Changing a nanobody against a RelE/ParE family toxin

The target is a type II toxin-antitoxin system RelE/ParE family toxin from Bacteroidota.

Target sequence: MALTVEWSEDANESFERILDYLQSQWGLKVVRAFVRKTYEFLDLLVAFPEIGSVENSERQIRGFVLVKQITVFYIRKNDSIVLLNFYDNRQKPTSKRR

Starting nanobody, numbered sequentially: EVQLLESGGGLVQAGDSLRLSCAASGRTFSVPDMGWFRQAPGKEREFVAAINWYSGNTYYADSVKGRFTISRDNAKNTVYLQMNSLKPEDTAIYYCAAGKYYSRPGDSVSQPNAYWGQGTQVTVSS

Modelled complex:
Amino acid sequence: MALTVEWSEDANESFERILDYLQSQWGLKVVRAFVRKTYEFLDLLVAFPEIGSVENSERQIRGFVLVKQITVFYIRKNDSIVLLNFYDNRQKPTSKRR
Amino acid sequence: EVQLLESGGGLVQAGDSLRLSCAASGRTFSVPDMGWFRQAPGKEREFVAAINWYSGNTYYADSVKGRFTISRDNAKNTVYLQMNSLKPEDTAIYYCAAGKYYSRPGDSVSQPNAYWGQGTQVTVSS
Repeated sequence: MALTVEWSEDANESFERILDYLQSQWGLKVVRAFVRKTYEFLDLLVAFPEIGSVENSERQIRGFVLVKQITVFYIRKNDSIVLLNFYDNRQKPTSKRR
Repeated sequence: EVQLLESGGGLVQAGDSLRLSCAASGRTFSVPDMGWFRQAPGKEREFVAAINWYSGNTYYADSVKGRFTISRDNAKNTVYLQMNSLKPEDTAIYYCAAGKYYSRPGDSVSQPNAYWGQGTQVTVSS
């Protein structure tokens, strides 16, 4: 009874936009590294669906900081995890001290 | 967008071997999984094998384990299916597929952004 990962249209579009940006600014090695980290995270997410922090308790939206600049948001459904989007974190709270 | 081009199908006898190829082009870095599905006349399409490029992990349907081997040439963005000890029940149209398949690559037919080849016929006579 393994969970599946579904990509919403917004998740697909935001992921592709990040890949295009990374390729244009940093080249394919950086793009491939980001794709690898993303998919390694998805393997972990299927094993531990509650790994992300609850970001909206009413809708049960969870977020996970994938890299400093990117948070992925998702929800759990019965037999699946639905990726909602990949969000640019330039406003993350970690900047308060710095 | 990814394009997939299959080749290598044909008519063989039971016990023979055959190798299928699937060349991928386009934004291949955005699709971590590639694999093979097959569909015999009057039957549902079924998963055969898959491989991901980022870890090299492979997955096989029980009906082909030990007889089929999937591999990938990352430089050519090409996936191969080596089919040994072929049986008449392996007769089908074999489709190459690529997409954002996670946890179970063989369940990807309902996922958005799956890409499919046109298929190549494999016929195994007894």

All structures and shifts in binding described here come from computation, not measurement.

Probably, Tyr54Asp/Asn113Asp leaves the binder gripping the target less tightly. These changes add negative charge to CDR2 and CDR3. Neither this mutant nor the starting design can be placed reliably on the target, so contacts offer no explanation. The starting design remains the parent, the best so far.

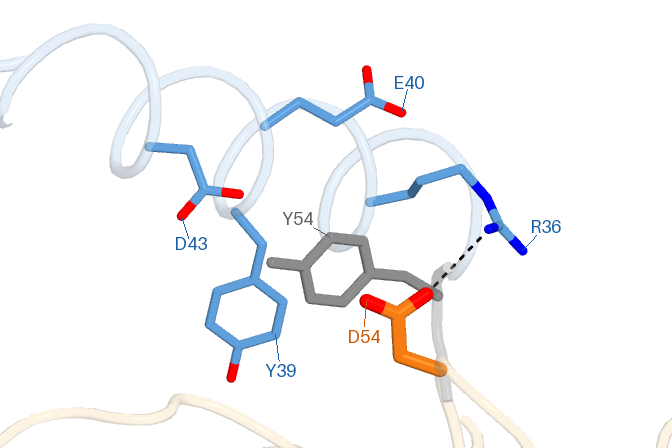
Tyr54Asp near target Arg36, Tyr39, Glu40 and Asp43, with the old side chain gray, the new one orange and target residues blue. Each close-up shows one of several predicted models, with close polar atoms joined by dashes; the text goes by what most predictions agree on, which may be fewer bonds.

Ser30Asn/Gln111Tyr leaves the predicted hold looser than the parent's. CDR1 gains an amide and CDR3 an aromatic ring, but the binder's placement stays uncertain.

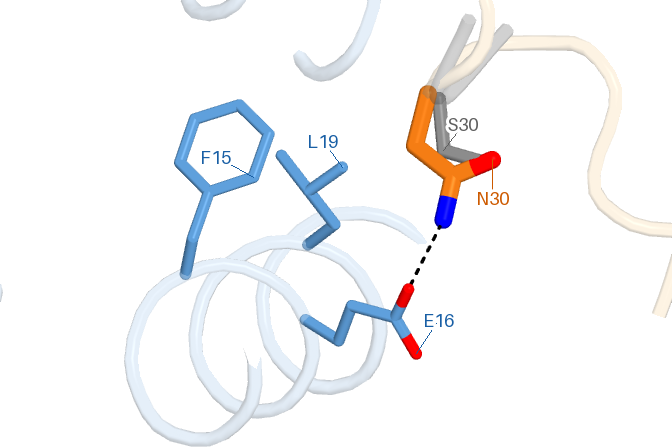
Ser30Asn with target Phe15, Glu16 and Leu19.

Phe29Asp yields a weaker binder in the model. Trading a CDR1 ring for a carboxylate removes hydrophobic surface, though no dependable structure shows whether that is the cause.

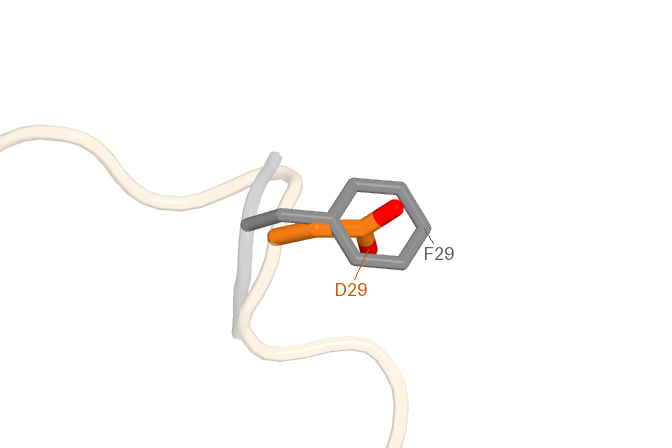
Phe29Asp, with the old binder overlaid on the new pose and no target residue nearby.

The Tyr54Met/Lys100Leu substitutions reduce predicted affinity. CDR2 loses a ring and CDR3 a positive charge, and the binding geometry is still unresolved.

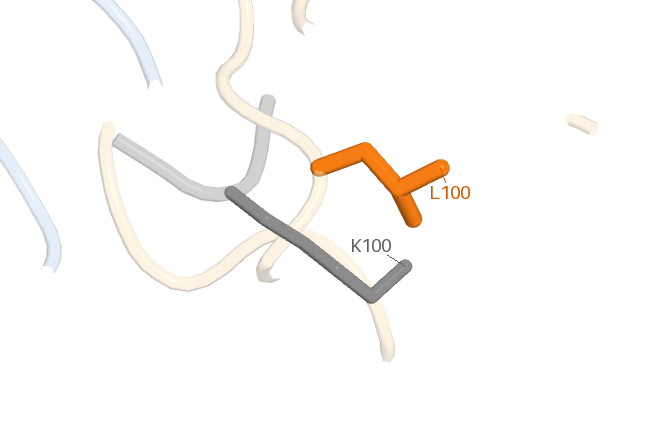
Lys100Leu, with the old binder overlaid on the new pose and no target residue nearby.

Ser30Asp probably weakens binding. It makes CDR1 more acidic, again without a trustworthy placement to interpret.

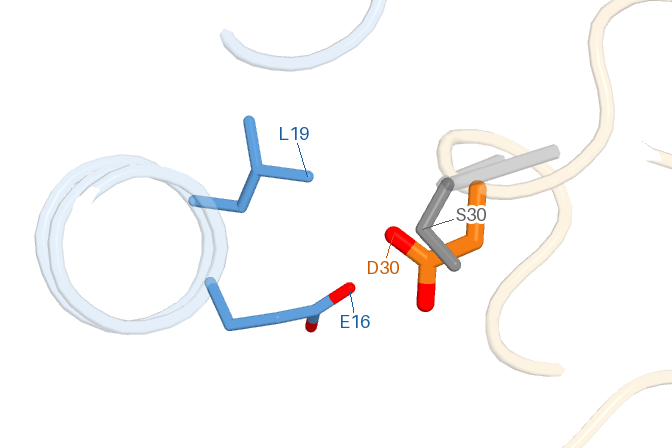
Ser30Asp with target Glu16 and Leu19.

Pro32Ser/Ser55Ala loosens the modelled hold. CDR1 gives up a rigid proline and CDR2 a hydroxyl, but no reliable contacts emerge to explain the result.

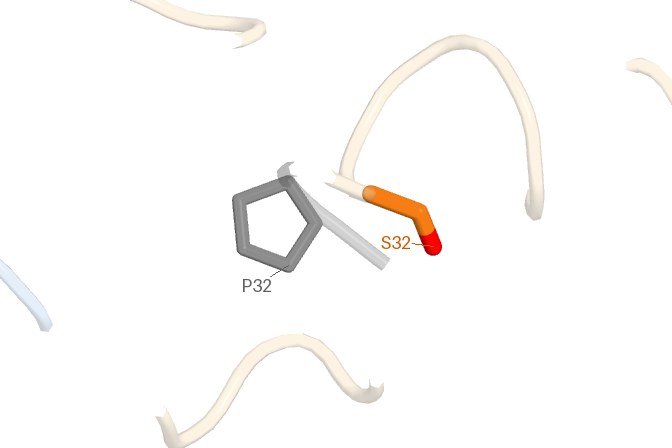
Pro32Ser, with the old binder overlaid on the new pose and no target residue nearby.

Gln111Val is predicted to yield a tighter binder. The complex can now be modelled with confidence, yet Val111 makes no lasting contact with the target. Its branched side chain may act indirectly by restraining CDR3. This mutant becomes the parent.

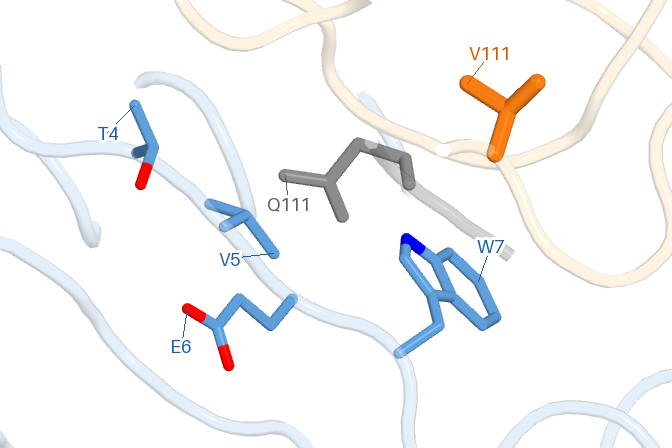
Gln111Val with target Thr4, Val5, Glu6 and Trp7.

The Ser30Thr/Asn113His substitutions enhance predicted affinity. Ser30 only grazed target Glu16 and Leu19, whereas Thr30 rests against Glu16. Asn113 just reached target Asn12, whereas His113 lies against Trp7, Glu9 and Asn12 and hydrogen-bonds to the Trp7 backbone. A polar ring plausibly suits this spot by offering both a flat surface and a bonding group. Binder Phe29, Asp33 and Trp53 also gain contacts with target Asp20, Tyr39 and Val31, respectively. The two changes share the credit, and both are carried forward.

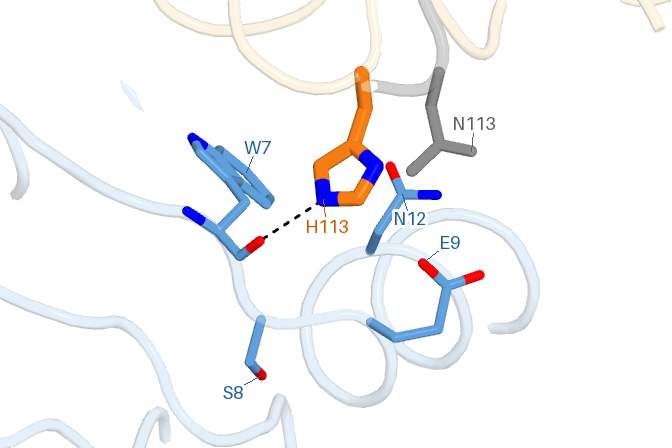
Asn113His with target Trp7, Ser8, Glu9 and Asn12.

Probably, Lys100Arg/Tyr101Phe/His113Asn leaves the binder attached far less tightly. Arg100 keeps the lysine's contacts with target Trp7, Asn12 and Phe15 but loses its salt bridge to Glu16. Tyr101 lay against target Val5, Tyr39, Leu42 and Asp43, hydrogen-bonding to Asp43, while Phe101 merely brushes Tyr39. Asn113 loses the histidine's bond to the target backbone. Binder Tyr102 takes over several of Tyr101's partners, but apparently cannot offset the combined losses.

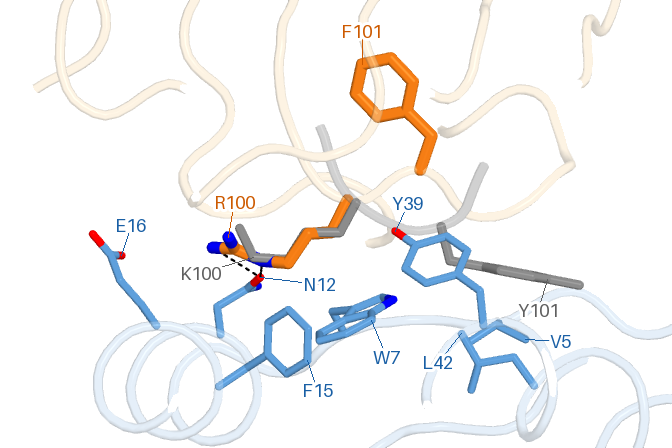
Lys100Arg and Tyr101Phe with target Val5, Trp7, Asn12, Phe15, Glu16, Tyr39 and Leu42.

Asp33Ser/Lys100Phe/Pro112Met leaves the predicted hold much looser. In the parent, Asp33 meets target Tyr39, Pro112 meets Trp7, and Lys100 bonds to Asn12 and Glu16. Phenylalanine can make neither of those bonds, which may contribute, but the mutant cannot be positioned reliably.

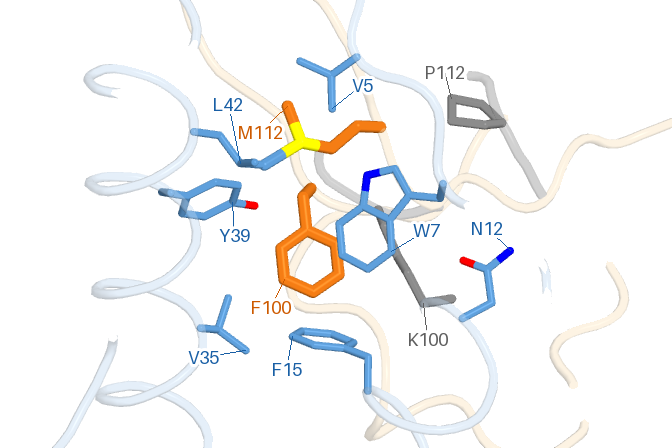
Lys100Phe and Pro112Met with target Val5, Trp7, Asn12, Phe15, Val35, Tyr39 and Leu42.

Phe29Gln/Thr30Asp/Ser103Gly yields a far weaker binder in the model, with no dependable placement. Phe29 had covered target Leu19, Asp20, Gln23 and Leu28, and Ser103 had bonded to the Val5 backbone. Glutamine is probably a poor match for the leucines, and Asp30 could repel target Glu16, where Thr30 sat.

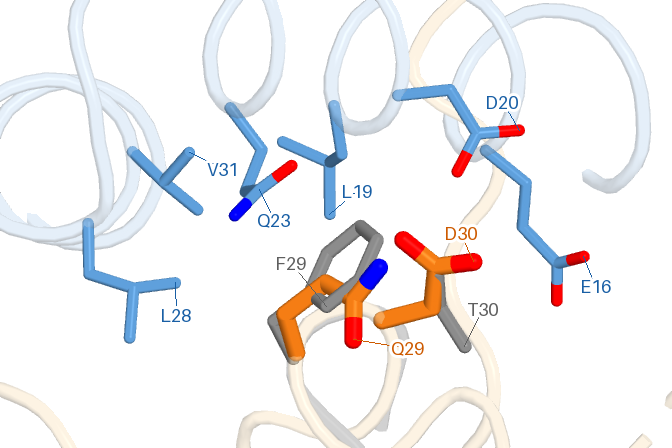
Phe29Gln and Thr30Asp overlaid on the parent's pose, with target Glu16, Leu19, Asp20, Gln23, Leu28 and Val31.

The Asn52Arg/Ser103Gly/Gly106Tyr substitutions reduce predicted affinity. In CDR2, Arg52 forms a salt bridge to target Asp43 where asparagine had no steady partner. However, Gly103 gives up the serine's contacts with target Thr4 and Val5, Tyr106 finds nothing to hold, and binder Phe29, Pro32 and Asp33 each lose a contact. A new salt bridge need not improve the whole interface.

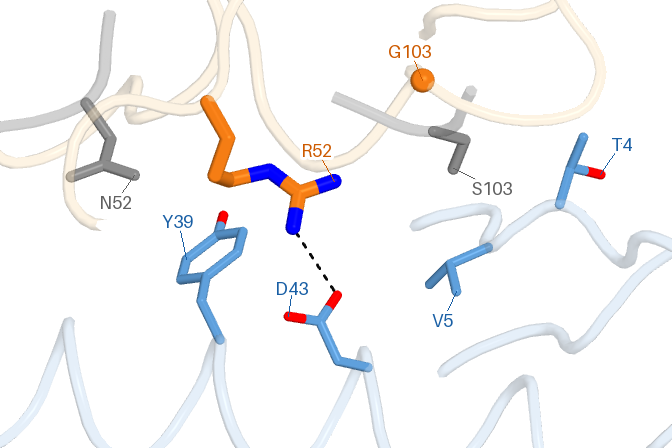
Ser103Gly and Asn52Arg with target Thr4, Val5, Tyr39 and Asp43.

Pro105Gly/Ser108Arg/Pro112Ser probably tightens binding. Ser108 had no stable partner, but the longer, positive Arg108 reaches target Thr4 and forms a salt bridge with Asp79. Position 105 stays out of contact, Ser112 touches target Trp7 more lightly than proline did, and binder Tyr54 leaves target Arg32. The salt bridge may help, as may freeing CDR3 of two prolines. All three changes enter the parent.

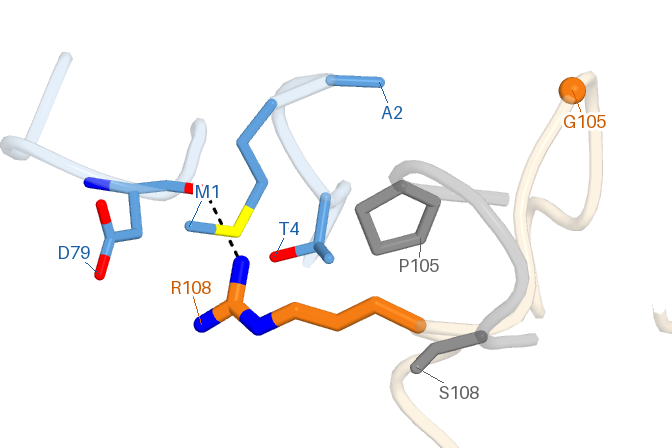
Ser108Arg and Pro105Gly with target Met1, Ala2, Thr4 and Asp79.

Lys100Tyr loosens the modelled hold greatly. Lysine laid its carbon chain against target Trp7 and Phe15 while bonding to Asn12 and Glu16. Tyrosine instead settles by target Val5, Tyr39, Leu42 and Asp43, and the binder shifts, costing Phe29, Thr30 and Pro32 contacts. This single change suggests that lysine's slender chain and charged tip anchor the pose.

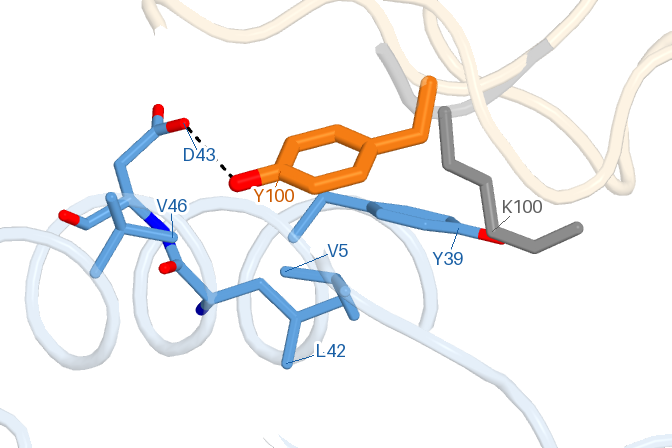
Lys100Tyr, with the old binder overlaid on the new pose, and target Val5, Tyr39, Leu42, Asp43 and Val46.

Tyr54Phe/Tyr102Glu/Arg104Tyr is predicted to yield a much looser binder. Phe54 retains the tyrosine's contacts with target Val35, Arg36 and Tyr39. Tyr102 had covered target Val5 and Val46, but Glu102 only skims the strand from Thr4 to Trp7. Position 104 swaps one faint contact for others as the binder shifts. Replacing a ring with a charge at a hydrophobic patch is a plausible cause.

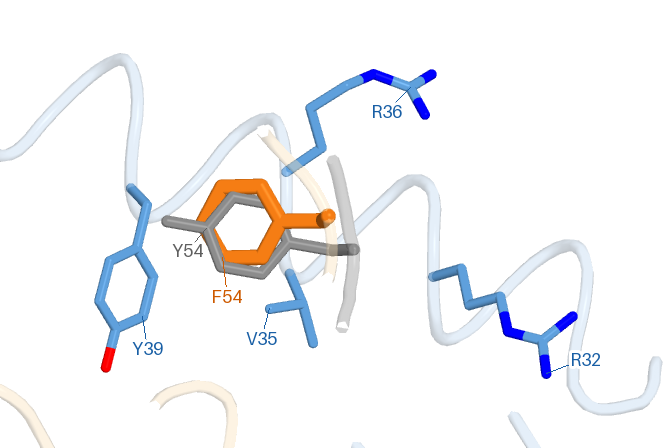
Tyr54Phe with target Arg32, Val35, Arg36 and Tyr39.

The Pro32Phe/Ser112Gly substitutions sharply reduce predicted affinity and leave the placement uncertain. Compact Pro32 fitted against target Val35 and Tyr39, where phenylalanine may be too bulky. Gly112 also removes a side chain that lightly touched target Trp7.

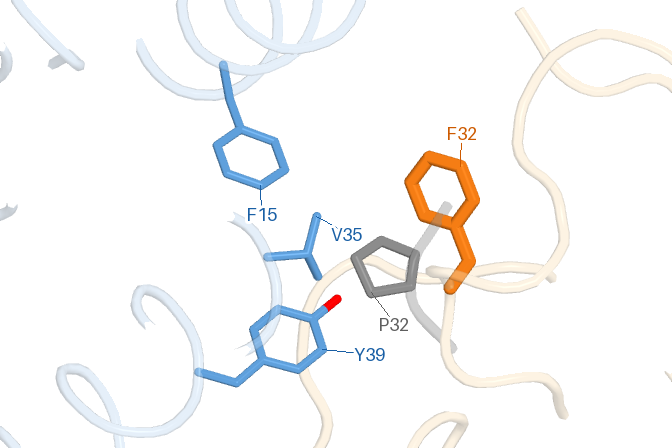
Pro32Phe with target Phe15, Val35 and Tyr39.

Probably, Tyr101Phe leaves the binder holding the target more tightly. In this parent, Tyr101 only brushes target Tyr39, as does Phe101, so the hydroxyl no longer has a bond to lose. Elsewhere, binder Lys100 sits closer against target Asn12, and Ser110 gains contact and a hydrogen bond with Thr4, suggesting an indirect adjustment of CDR3. The change is kept. It appeared earlier in a mutant predicted to be much weaker, but with a different parent and two other changes.

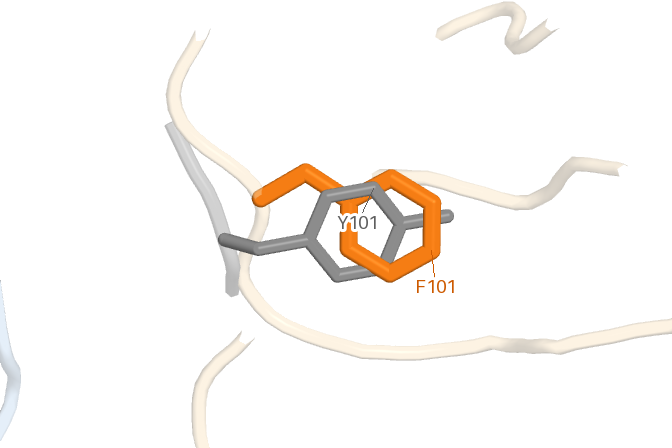
Tyr101Phe, with no target residue close enough to draw.

Ser112Pro/His113Asn leaves the predicted hold far looser. In this parent, both original residues lie against target Trp7 and bond to its backbone, and His113 also bonds to the Ser8 backbone. Pro112 and Asn113 keep only glancing contacts, the binder shifts, and CDR1 loses contacts. Proline was tolerated earlier alongside His113, so losing the histidine may matter more, though this pair cannot prove it.

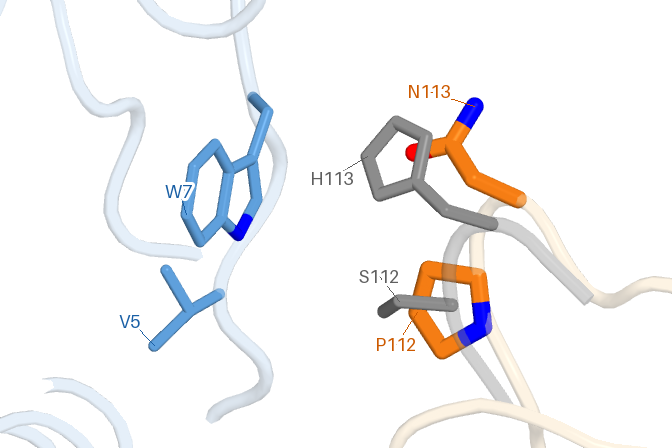
His113Asn and Ser112Pro, with the old binder overlaid on the new pose, and target Val5 and Trp7.

The best design carries Ser30Thr/Tyr101Phe/Pro105Gly/Ser108Arg/Gln111Val/Pro112Ser/Asn113His. It has a confidently modelled interface and is predicted to bind far better than the starting design.

Final sequence: EVQLLESGGGLVQAGDSLRLSCAASGRTFTVPDMGWFRQAPGKEREFVAAINWYSGNTYYADSVKGRFTISRDNAKNTVYLQMNSLKPEDTAIYYCAAGKFYSRGGDRVSVSHAYWGQGTQVTVSS

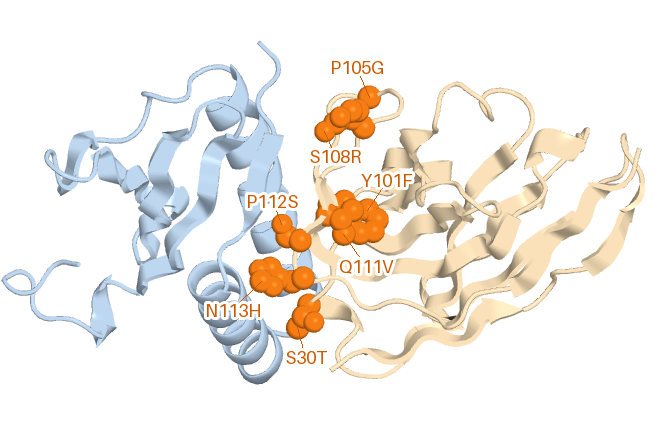
The final complex, with the target pale blue, the binder pale orange and side chains that differ from the start as orange spheres.

The predictions favor a binder that pairs hydrogen bonds along the target's Thr4 to Ser8 stretch with hydrophobic cover on its helices. In CDR3, Ser110, Ser112 and His113 supply those bonds, so small hydroxyls and a polar ring suit these positions. Lys100 has the clearest support, lying across target Trp7 and Phe15 and reaching Asn12 and Glu16. Tyr102 covers target Val5, Leu42 and Val46 while bonding to Asp43. Val111 and Phe101 appear to help indirectly, and the Arg108 salt bridge is not among the final model's contacts.

In CDR1, the models favor aromatic Phe29 against target Leu19, Leu28 and Val31, neutral Thr30 beside Glu16, and compact Pro32 against Val35 and Tyr39, while Arg27 pairs with target Glu16 and Asp20. In CDR2, the rings of Trp53 and Tyr54 cover the target helix from Val31 to Tyr39. The predictions argue against replacing Lys100 or placing acids at 29 or 30. Less certainly, because other changes came with them, they also disfavor an acid at 102, bulk at 32 and the loss of His113.